The target is an SHSP domain-containing protein from Acidobacteriota, with the sequence: MAFARWDPIRDLLAIQQRLAQFAPGPTGWVPPVDLHETAEQYILIAEVPGLQRDDLEIRLHDGHLVLSGVRREPPVACEQYHRIERGHGSFSRTFHLPLPVDADRIVADLRDGVLTISCPKSDSVSRRIQVK

The starting design is an antibody Fv: VH: DVQLQESGPSLVKPSQTLSLTCSVTGDSITRGFWSWIRKFPGNRLEYMGYVNYRGGTSYNPSLKSRISITRDTSKNQYYLDLNSVTTEDTATYYCANTRNGYWGQGTLVTVSA VL: DIVLTQSPATLSVTPGNSVSLSCRASQSVLIVLHWYQQKSHESPRLLIKYADARMSGIPSRFSGSGSGTDFTLSINSVETEDFGMYFCQQSNIYGTTFGGGTKLEIK

Modelled complex:
């Protein structure tokens, strides 16, 4: 049958199935993140399984919390695979914090592959500057 | 200067609804988080819940079926309704902005037949 | 809910001596732990925010320390005006809770 050699829909589906073996694909991984707000703070919770503290960087820049790091690909000695779904590589996530935070009191805790970042809000009291 | 002032009845009968008002001056309730907290006889404090700058609410799970916190931004007031009260709800009720350490004077509400 | 356990429940002290009040959380609250003083017939007064940040107008004899689960409020050279109840408080995504309090009384 002449149509059996050229089927663009079938080819797209085959490509999609191959890409599904690498989802989220070989181009990178980003951690899943929740951002919560309480009266006193912003709390960011990120799932970062297998990462160590040295793999992570947290910065506060211009009212934005920046979480970056690297998820290293483990050395694979095994020749055979049936499914590869884990992503790897460098990542960067940026989160806007609507209210100012006290940068000196930002604290992070990494436990059981879960990163928790506590970002206490700054005091809202205006400071008067005395003119000398 | 931010001031919070509770108002409402000092005596409520069992099974009724306790309704309190917090009047805020010196700050807008359209900013931040505005809470109700109560102190029982015996000096135990209980956080009841809040209404925030979006009008969103959060309630202590132990009260969730009975509590409602609302606001009126045009009056700069927020409210507590606690349904189906019992004598165990006898307490001093405070409105507060805990982030900034602002508390009302507190109002004693007695639940008694 | 995070349970805050304060100890001791009552602390008797002679004015001029120093004391330490303990607050233990059932799970980590990082540094988001606050200390209040409440005297009879008064509203709670915020002393310390974020474990160690003393509020404006609070005497320097009050200090806080700790992180995670174990927190301490220290009062150096207790004065007669310091007697009353002391509470710790935390807030996280699971809600806000208070400790059971420590009563500071004259010995």
């Amino acid at each position: 049958m002449a149509f059996a050699r050229w089927d663009p829909i079938r080819d797209l589906l085959a490509i999609q199935q191959r890409l599904a073996q690498f989802a989220p694909g070989p181009t990178g991984w980003v951690p899943p993140v929740d951002l919560h707000e309480t009266a006193e703070q912003y709390i960011l919770i990120a799932e970062v399984p297998g990462l160590q503290r040295d793999d992570l960087e947290i910065r506060l820049h211009d009212g934005h919390l920046v979480l970056s790091g690297v998820r290293r690909e483990p050395p694979v000695a095994c020749e055979q695979y049936h499914r590869i779904e884990r992503g790897h590589g460098s990542f960067s996530r940026t989160f806007h914090l609507p209210l100012p935070v006290d940068a000196d009191r930002i604290v992070a805790d990494l436990r059981d592959g879960v990163l928790t970042i506590s970002c206490p809000k700054s005091d809202s009291v205006s400071r008067r500057i005395q003119v000398k | 200067d931010v001031q919070l002032q509770e108002s409402g009845p000092s005596l409520v009968k069992p099974s009724q609804t306790l309704s309190l008002t917090c009047s805020v001056t010196g700050d807008s309730i359209t900013r931040g988080f505005w809470s109700w907290i109560r102190k029982f006889p015996g000096n135990r404090l209980e956080y009841m819940g809040y209404v925030n700058y979006r009008g969103g609410t959060s309630y202590n799970p132990s009260l969730k079926s009975r509590i409602s916190i609302t606001r009126d931004t045009s009056k700069n007031q927020y409210y507590l309704d606690l349904n189906s009260v019992t004598t165990e709800d006898t307490a001093t009720y405070y409105c507060a902005n805990t982030r900034n350490g602002y508390w009302g004077q507190g109002t004693l509400v007695t639940v008694s037949a | 809910d995070i349970v805050l356990t304060q100890s001791p429940a009552t602390l008797s002290v002679t004015p001029g001596n120093s004391v330490s009040l303990s607050c233990r959380a059932s799970q980590s609250v990082l540094i988001v732990l606050h200390w209040y003083q409440q005297k009879s017939h008064e509203s709670p007064r915020l002393l310390i925010k974020y474990a160690d940040a003393r509020m404006s107008g609070i005497p320097s004899r009050f200090s806080g320390s700790g992180s995670g689960t174990d927190f301490t409020l220290s009062i150096n050279s207790v004065e007669t005006e310091d007697f009353g109840m002391y509470f710790c408080q935390q807030s996280n995504i699971y809600g806000t809770t208070f400790g059971g309090g420590t009563k500071l009384e004259i010995k």

The site centres on target residues His36 to Ile45, where a turn carrying Ala39 and Glu40 joins two strands. Beside them lie the target's Arg105, Val107 and Asp109 and its stretch from Thr116 to Asp123. Binder residues are marked VH or VL, unmarked residues belong to the target, and numbering is sequential along each chain. All structures and effects on binding are computed rather than measured. Each step modifies the parent sequence, the best design up to that point.

The first step combines VL Ile31Tyr, VL Val32Phe and VL Ala53Val, and predicted affinity falls sharply. VL Tyr31 adds a hydrogen bond to the Arg105 backbone, and VL Phe32 reaches beyond Gln41 to Ser118 and Pro120, while VL Val53 only grazes Arg105, as the alanine does. VL Leu30 loses its contact with Asp109, but this hardly explains so large a fall. The substitutions are discarded.

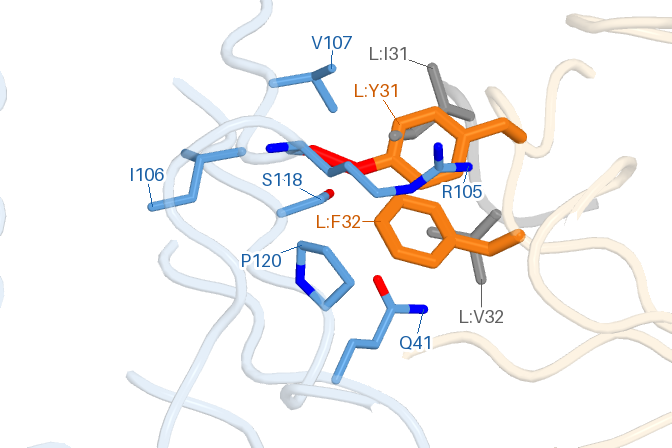
VL Ile31Tyr and VL Val32Phe are shown near Gln41, Arg105, Val107 and Pro120, with old side chains gray, new ones orange and target residues blue. Throughout, dashed lines are the polar contacts of just the one model drawn; a bond that most other predictions lack is treated as absent in the text.

With VH Phe33Trp, VH Arg99Trp and VL Asn92Gln, the modelled interaction gets much weaker. In the parent sequence, VH Phe33 lies against Glu37, Thr38 and Ala39, VH Arg99 contacts Ala39, Lys121 and the Ser122 backbone, and VL Asn92 is peripheral. The variant cannot be placed reliably on the target, so crowding by the tryptophans is only a conjecture.

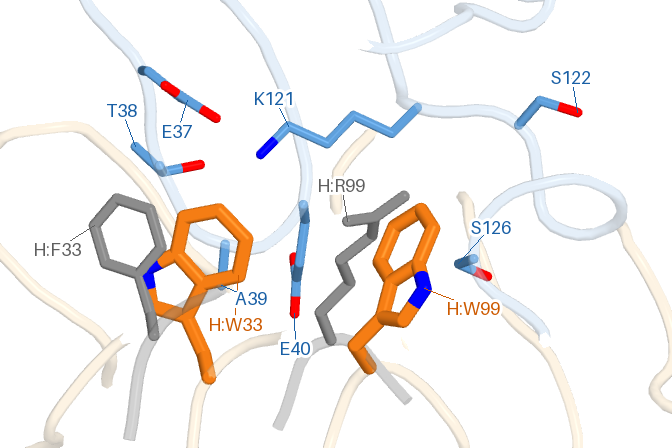
VH Arg99Trp and VH Phe33Trp are shown with Glu37 to Glu40, Lys121 and Ser122.

The next step makes VH Phe33Leu alone, and predicted affinity falls steeply. No dependable binding geometry remains. Leucine is still hydrophobic, which suggests that the surface from Glu37 to Ala39 needs the broad, flat face of the ring.

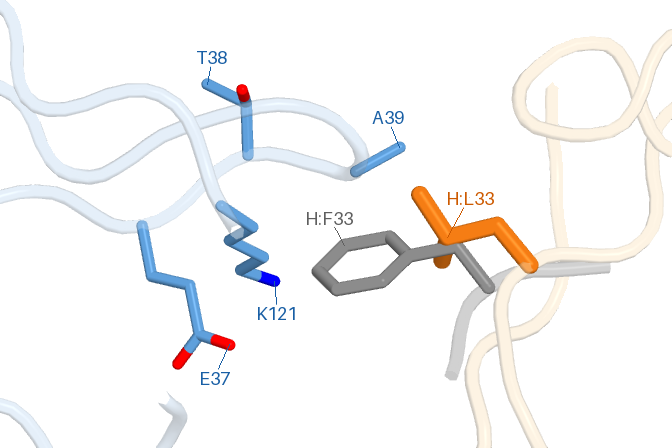
VH Phe33Leu is shown beside Glu37, Thr38 and Ala39.

Together, VH Phe33Asn, VH Thr98His and VL Val32His greatly weaken the modelled interaction. They replace the phenyl ring, the threonine that hydrogen-bonds to Glu40 and the valine that rests on Gln41. The variant's position is uncertain, and although losing the ring could suffice, the effects cannot be separated.

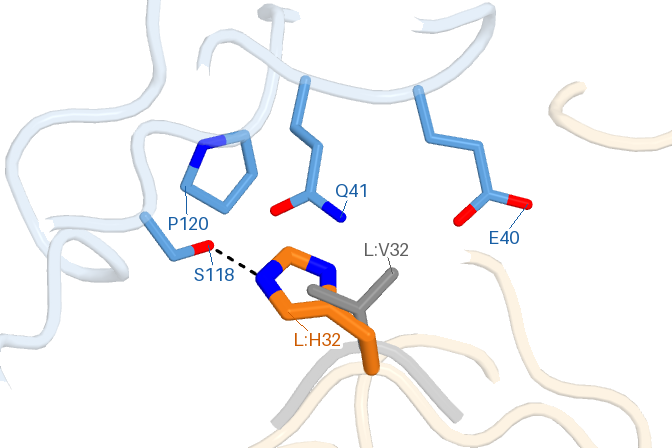
VL Val32His is shown with Glu40, Gln41, Ser118 and Pro120.

VL Ile93Gln leaves predicted affinity about the same. Glutamine preserves the isoleucine's contacts with His36 and Ile43 and extends to Ile45, so a longer, polar side chain appears to be tolerated here. The starting design remains the parent sequence.

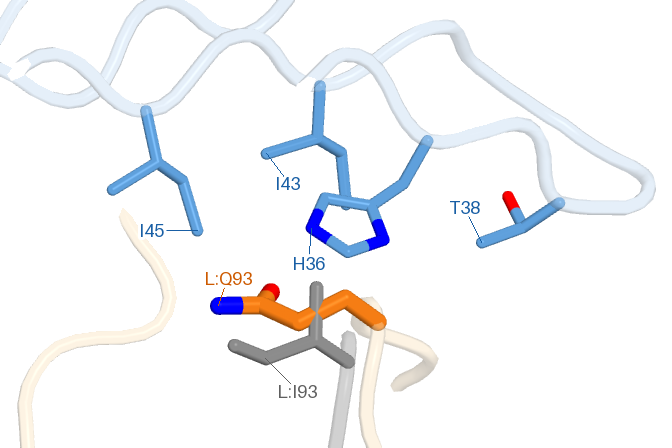
VL Ile93Gln is shown against His36, Ile43 and Ile45.

When VH Phe33His, VH Arg99Leu and VL Ile93Pro are combined, the modelled interaction gets weaker. VH His33 hydrogen-bonds to Glu37 but no longer covers Thr38. VH Leu99 lies against Glu40 and Lys121 without the arginine's bond to Ser122, and VL Pro93 still meets His36 and Ile43. The smaller, polar ring may be the liability, though it is not tested alone, and the set is dropped.

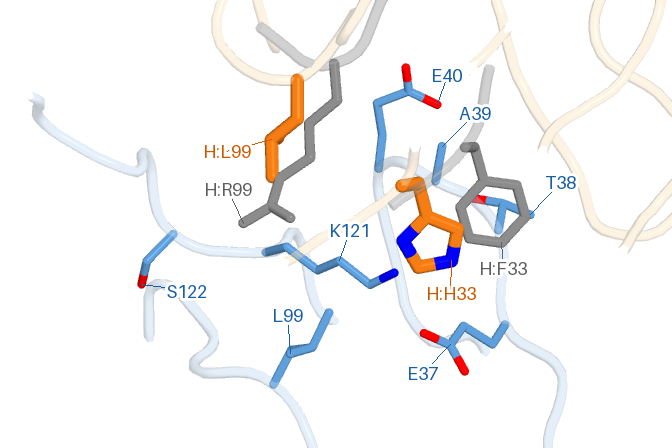
VH Arg99Leu and VH Phe33His are shown with Glu37 to Glu40, Lys121 and Ser122.

The next step introduces VL Leu30Tyr, VL Val32Phe and VL Gln89Tyr, and predicted affinity rises. Where leucine merely touches Asp109, VL Tyr30 hydrogen-bonds to it and also covers Val107. VL Phe32 spreads from Gln41 across Val107, Ser118 and Pro120, and VL Tyr89 keeps the hydrogen bond to Glu40 while adding packing. Tyrosine plausibly suits both acidic sites by offering a hydroxyl donor on a broad ring. The credit is shared, and all three substitutions enter the parent sequence.

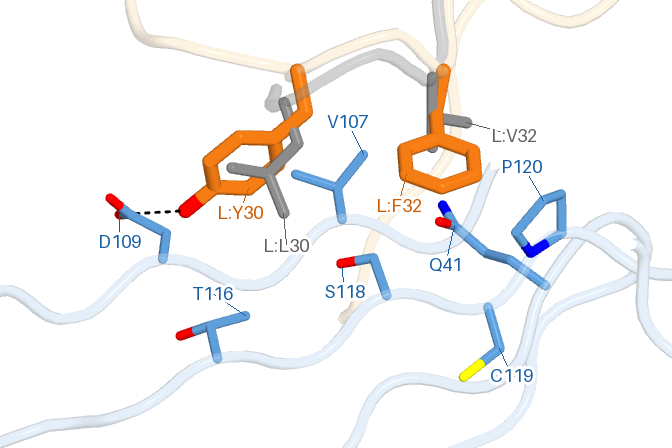
VL Val32Phe and VL Leu30Tyr are shown with Gln41, Val107, Asp109, Ser118 and Pro120.

On this background, VH Phe33Tyr, VL Tyr30Leu and VL Ala53Val make the modelled interaction far weaker. The step removes the hydrogen-bond donor to Asp109, adds a hydroxyl to the ring facing Glu37 to Ala39 and enlarges a marginal neighbour of Arg105. Without a trustworthy structure, the cause stays unresolved.

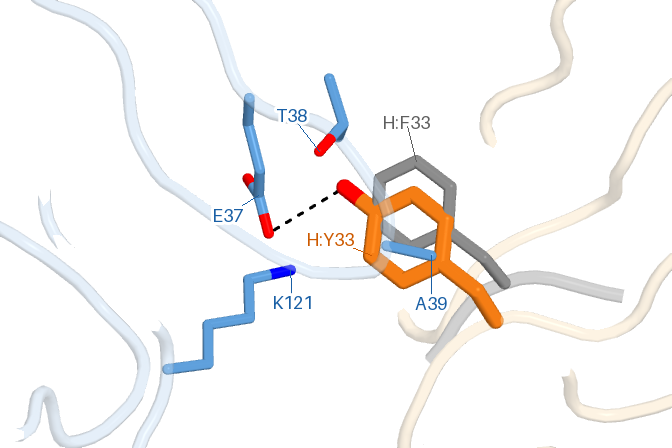
VH Phe33Tyr is shown beside Glu37, Thr38 and Ala39.

VL Ile93Gln is then made in the current parent sequence, and predicted affinity rises. Glutamine again adds Ile45 to the contacts with His36 and Ile43, while VL Ile31 leaves Val107 and VL Ser91 loses its hydrogen bond to Glu40. These contacts do not explain why a previously neutral substitution now helps, although the altered VL surroundings may matter. It is carried forward.

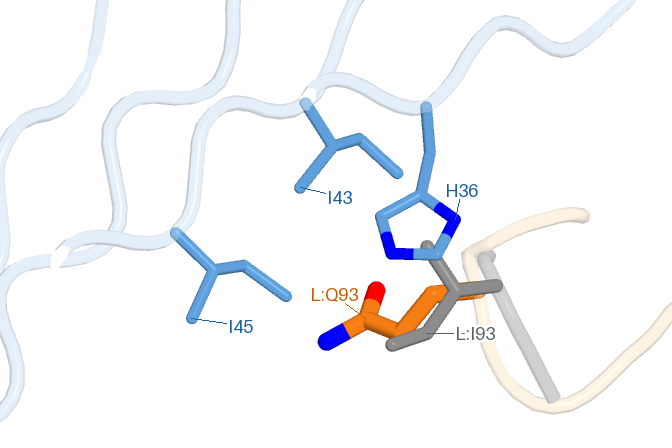
VL Ile93Gln is shown with His36, Ile43 and Ile45.

With VH Gly32Ser, VH Ser58Gly and VH Arg99Leu, the modelled interaction gets stronger. VH Leu99 exchanges the arginine's contacts with Ala39 and Ser122 for packing against Glu40, and stays beside Lys121, where an uncharged side chain may be easier to accommodate. VH Ser32 brushes the target's Leu99, against which VH Tyr53 now settles, while VH position 58 has no lasting contact before or after. VL Ile31 regains Val107, and VL Ser91 meets Thr38. All three substitutions are retained, their individual contributions unknown.

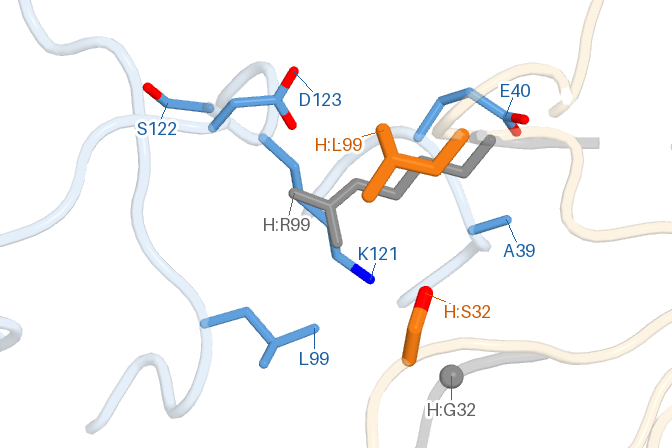
VH Arg99Leu and VH Gly32Ser are shown with the target's Ala39, Glu40, Leu99 and Lys121.

After VH Leu99Gly, predicted affinity is essentially unchanged. Glycine gives up the packing against Glu40 and Lys121 and only skims Ala39 and Glu40, implying that the leucine's contacts contribute little. The parent sequence keeps leucine.

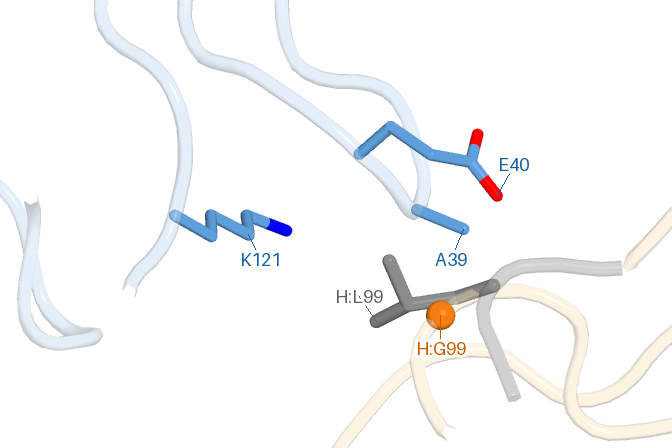
VH Leu99Gly is shown near Ala39, Glu40 and Lys121.

Combining VH Phe33Leu, VL Phe32Tyr and VL Ala53Asn causes a large fall in predicted affinity. No reliable arrangement emerges. The added hydroxyl might fit poorly where VL Phe32 meets Gln41 and Ser118 to Pro120, but VH Phe33Leu, already damaging alone, could account for the result.

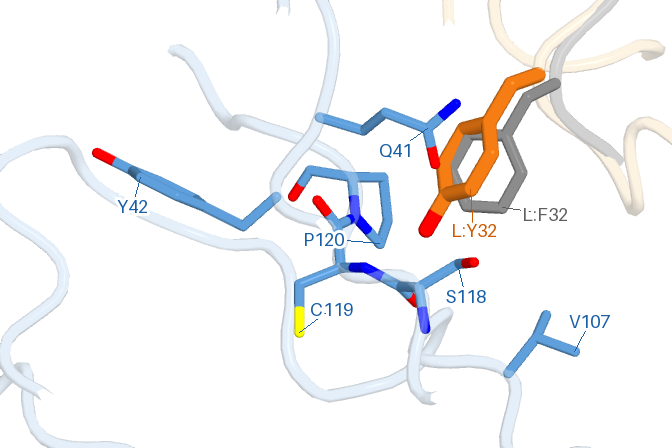
VL Phe32Tyr is overlaid on the parent's pose, with Gln41, Val107 and Ser118 to Pro120.

VH Phe33Val, made alone, leaves the modelled interaction much weaker. The complex again lacks a well-defined geometry. A short, branched side chain presumably cannot span Glu37, Thr38 and Ala39 as the ring does, and the gains elsewhere do not compensate.

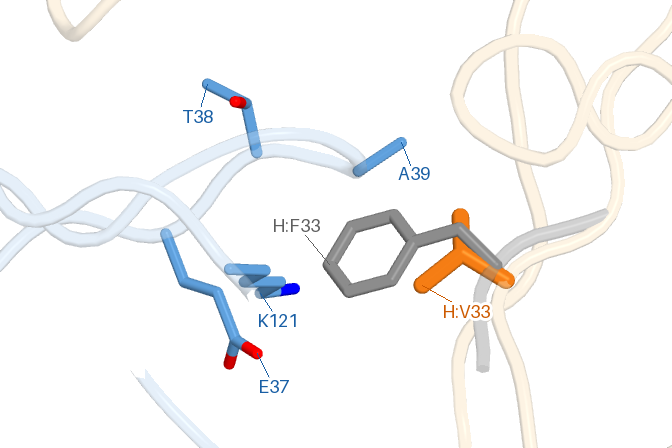
VH Phe33Val is overlaid on the parent's pose, beside Glu37, Thr38 and Ala39.

VL Tyr30Leu, VL Phe32Val and VL Gln93Ile restore three starting residues, and predicted affinity falls. VL Leu30 still touches Asp109 but loses the hydrogen bond, along with Val107 and Thr116. VL Val32 reaches only Gln41, and VL Ile93 stops short of Ile45. The result supports the collective value of covering these strands, and the parent sequence stands.

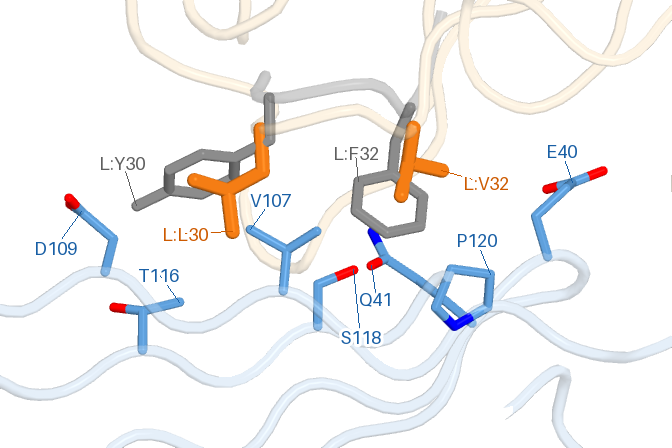
VL Phe32Val and VL Tyr30Leu are shown with Gln41, Val107, Asp109, Thr116 and Pro120.

The modelled interaction with VH Thr98Asn, VH Asn100Lys and VL Tyr89His gets far weaker. VH Thr98 and VL Tyr89 both hydrogen-bond to Glu40, whereas their replacements scarcely reach it, and VH position 100 makes no consistent contact in either form. A carboxylate deprived of its partners is the likeliest explanation, although an effect of the added charge cannot be excluded.

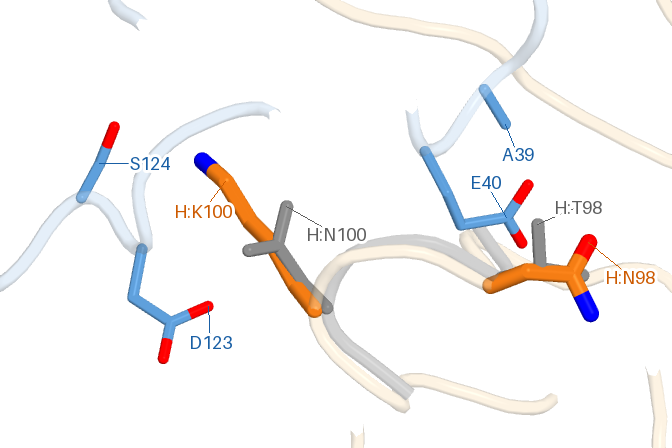
VH Thr98Asn and VH Asn100Lys are shown with Ala39, Glu40, Asp123 and Ser124.

Following VH Phe33His, VL Ser91Tyr and VL Asn92Thr, predicted affinity falls markedly. In the parent sequence, the small VL Ser91 sits against Thr38 and bonds through its backbone to Gln41, while VL Asn92 makes only glancing contacts. Tyrosine may crowd the turn and compound the loss of VH Phe33, but the variant's placement is too uncertain to tell.

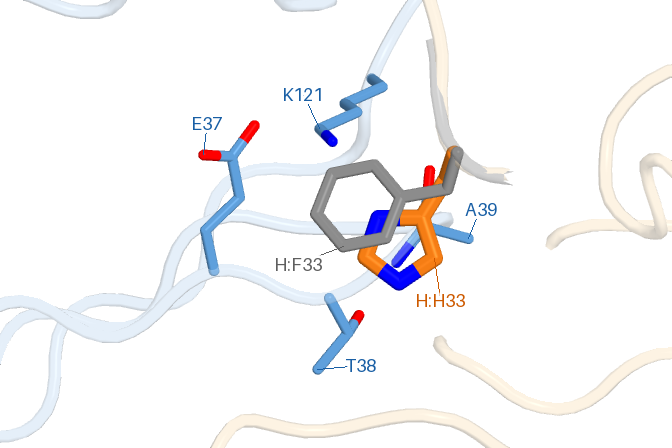
VH Phe33His is overlaid on the parent's pose, near Glu37, Thr38 and Ala39.

VH Leu99Phe makes little difference to predicted affinity. The ring keeps Lys121 and trades Glu40 for Ala39 and Ser122. Since glycine, leucine and phenylalanine perform similarly, size seems unimportant here, and the substitution is not adopted.

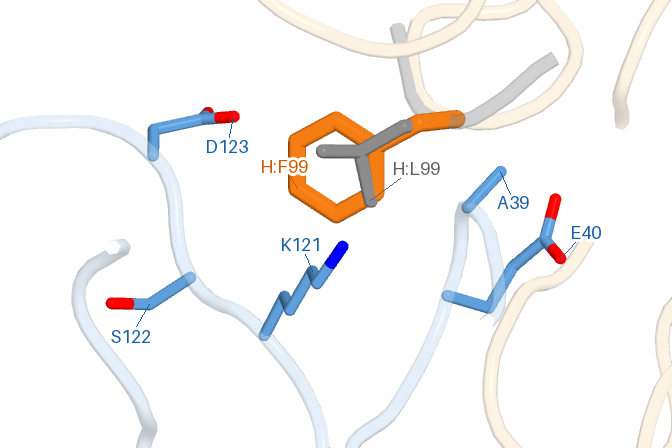
VH Leu99Phe is shown with Ala39, Glu40, Lys121 and Ser122.

The best design overall carries Gly32Ser, Ser58Gly and Arg99Leu in VH, and Leu30Tyr, Val32Phe, Gln89Tyr and Ile93Gln in VL. Its interface is confidently modelled, and its predicted affinity is far above that of the starting design.

Its sequence is: VH: DVQLQESGPSLVKPSQTLSLTCSVTGDSITRSFWSWIRKFPGNRLEYMGYVNYRGGTGYNPSLKSRISITRDTSKNQYYLDLNSVTTEDTATYYCANTLNGYWGQGTLVTVSA VL: DIVLTQSPATLSVTPGNSVSLSCRASQSVYIFLHWYQQKSHESPRLLIKYADARMSGIPSRFSGSGSGTDFTLSINSVETEDFGMYFCYQSNQYGTTFGGGTKLEIK

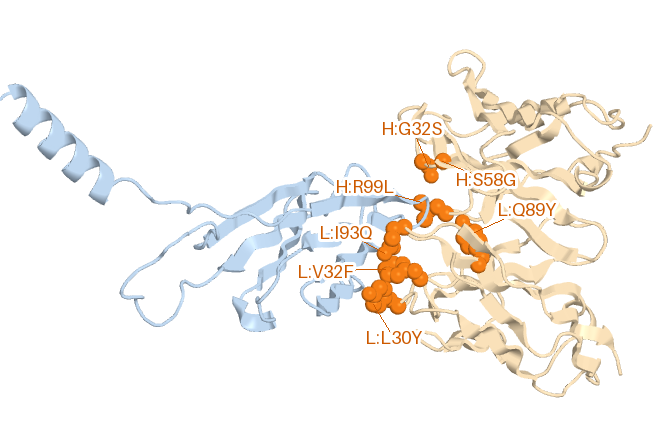
The final complex is shown with the target pale blue, the binder pale orange and side chains that differ from the start as orange spheres.

Against this target, the predictions favor a binder that grips the Ala39–Glu40 turn and covers the adjacent strands. At the turn, they favor phenylalanine at VH 33 and hydroxyl donors to Glu40 from VH Thr98 and VL Tyr89. Across the strands, they favor VL Tyr30 at Asp109 together with VL Phe32 over Gln41 and Pro120 and, in that setting, VL Gln93 reaching Ile45. The hydrogen bonds of VH Tyr53 and VL Tyr50 and the salt bridge from VL Asp52 to Arg105 persist, but are untested. VH 99 accepts uncharged residues of very different sizes. The predictions argue against shrinking the VL aromatics, withdrawing the partners of Glu40 and, most consistently, replacing VH Phe33.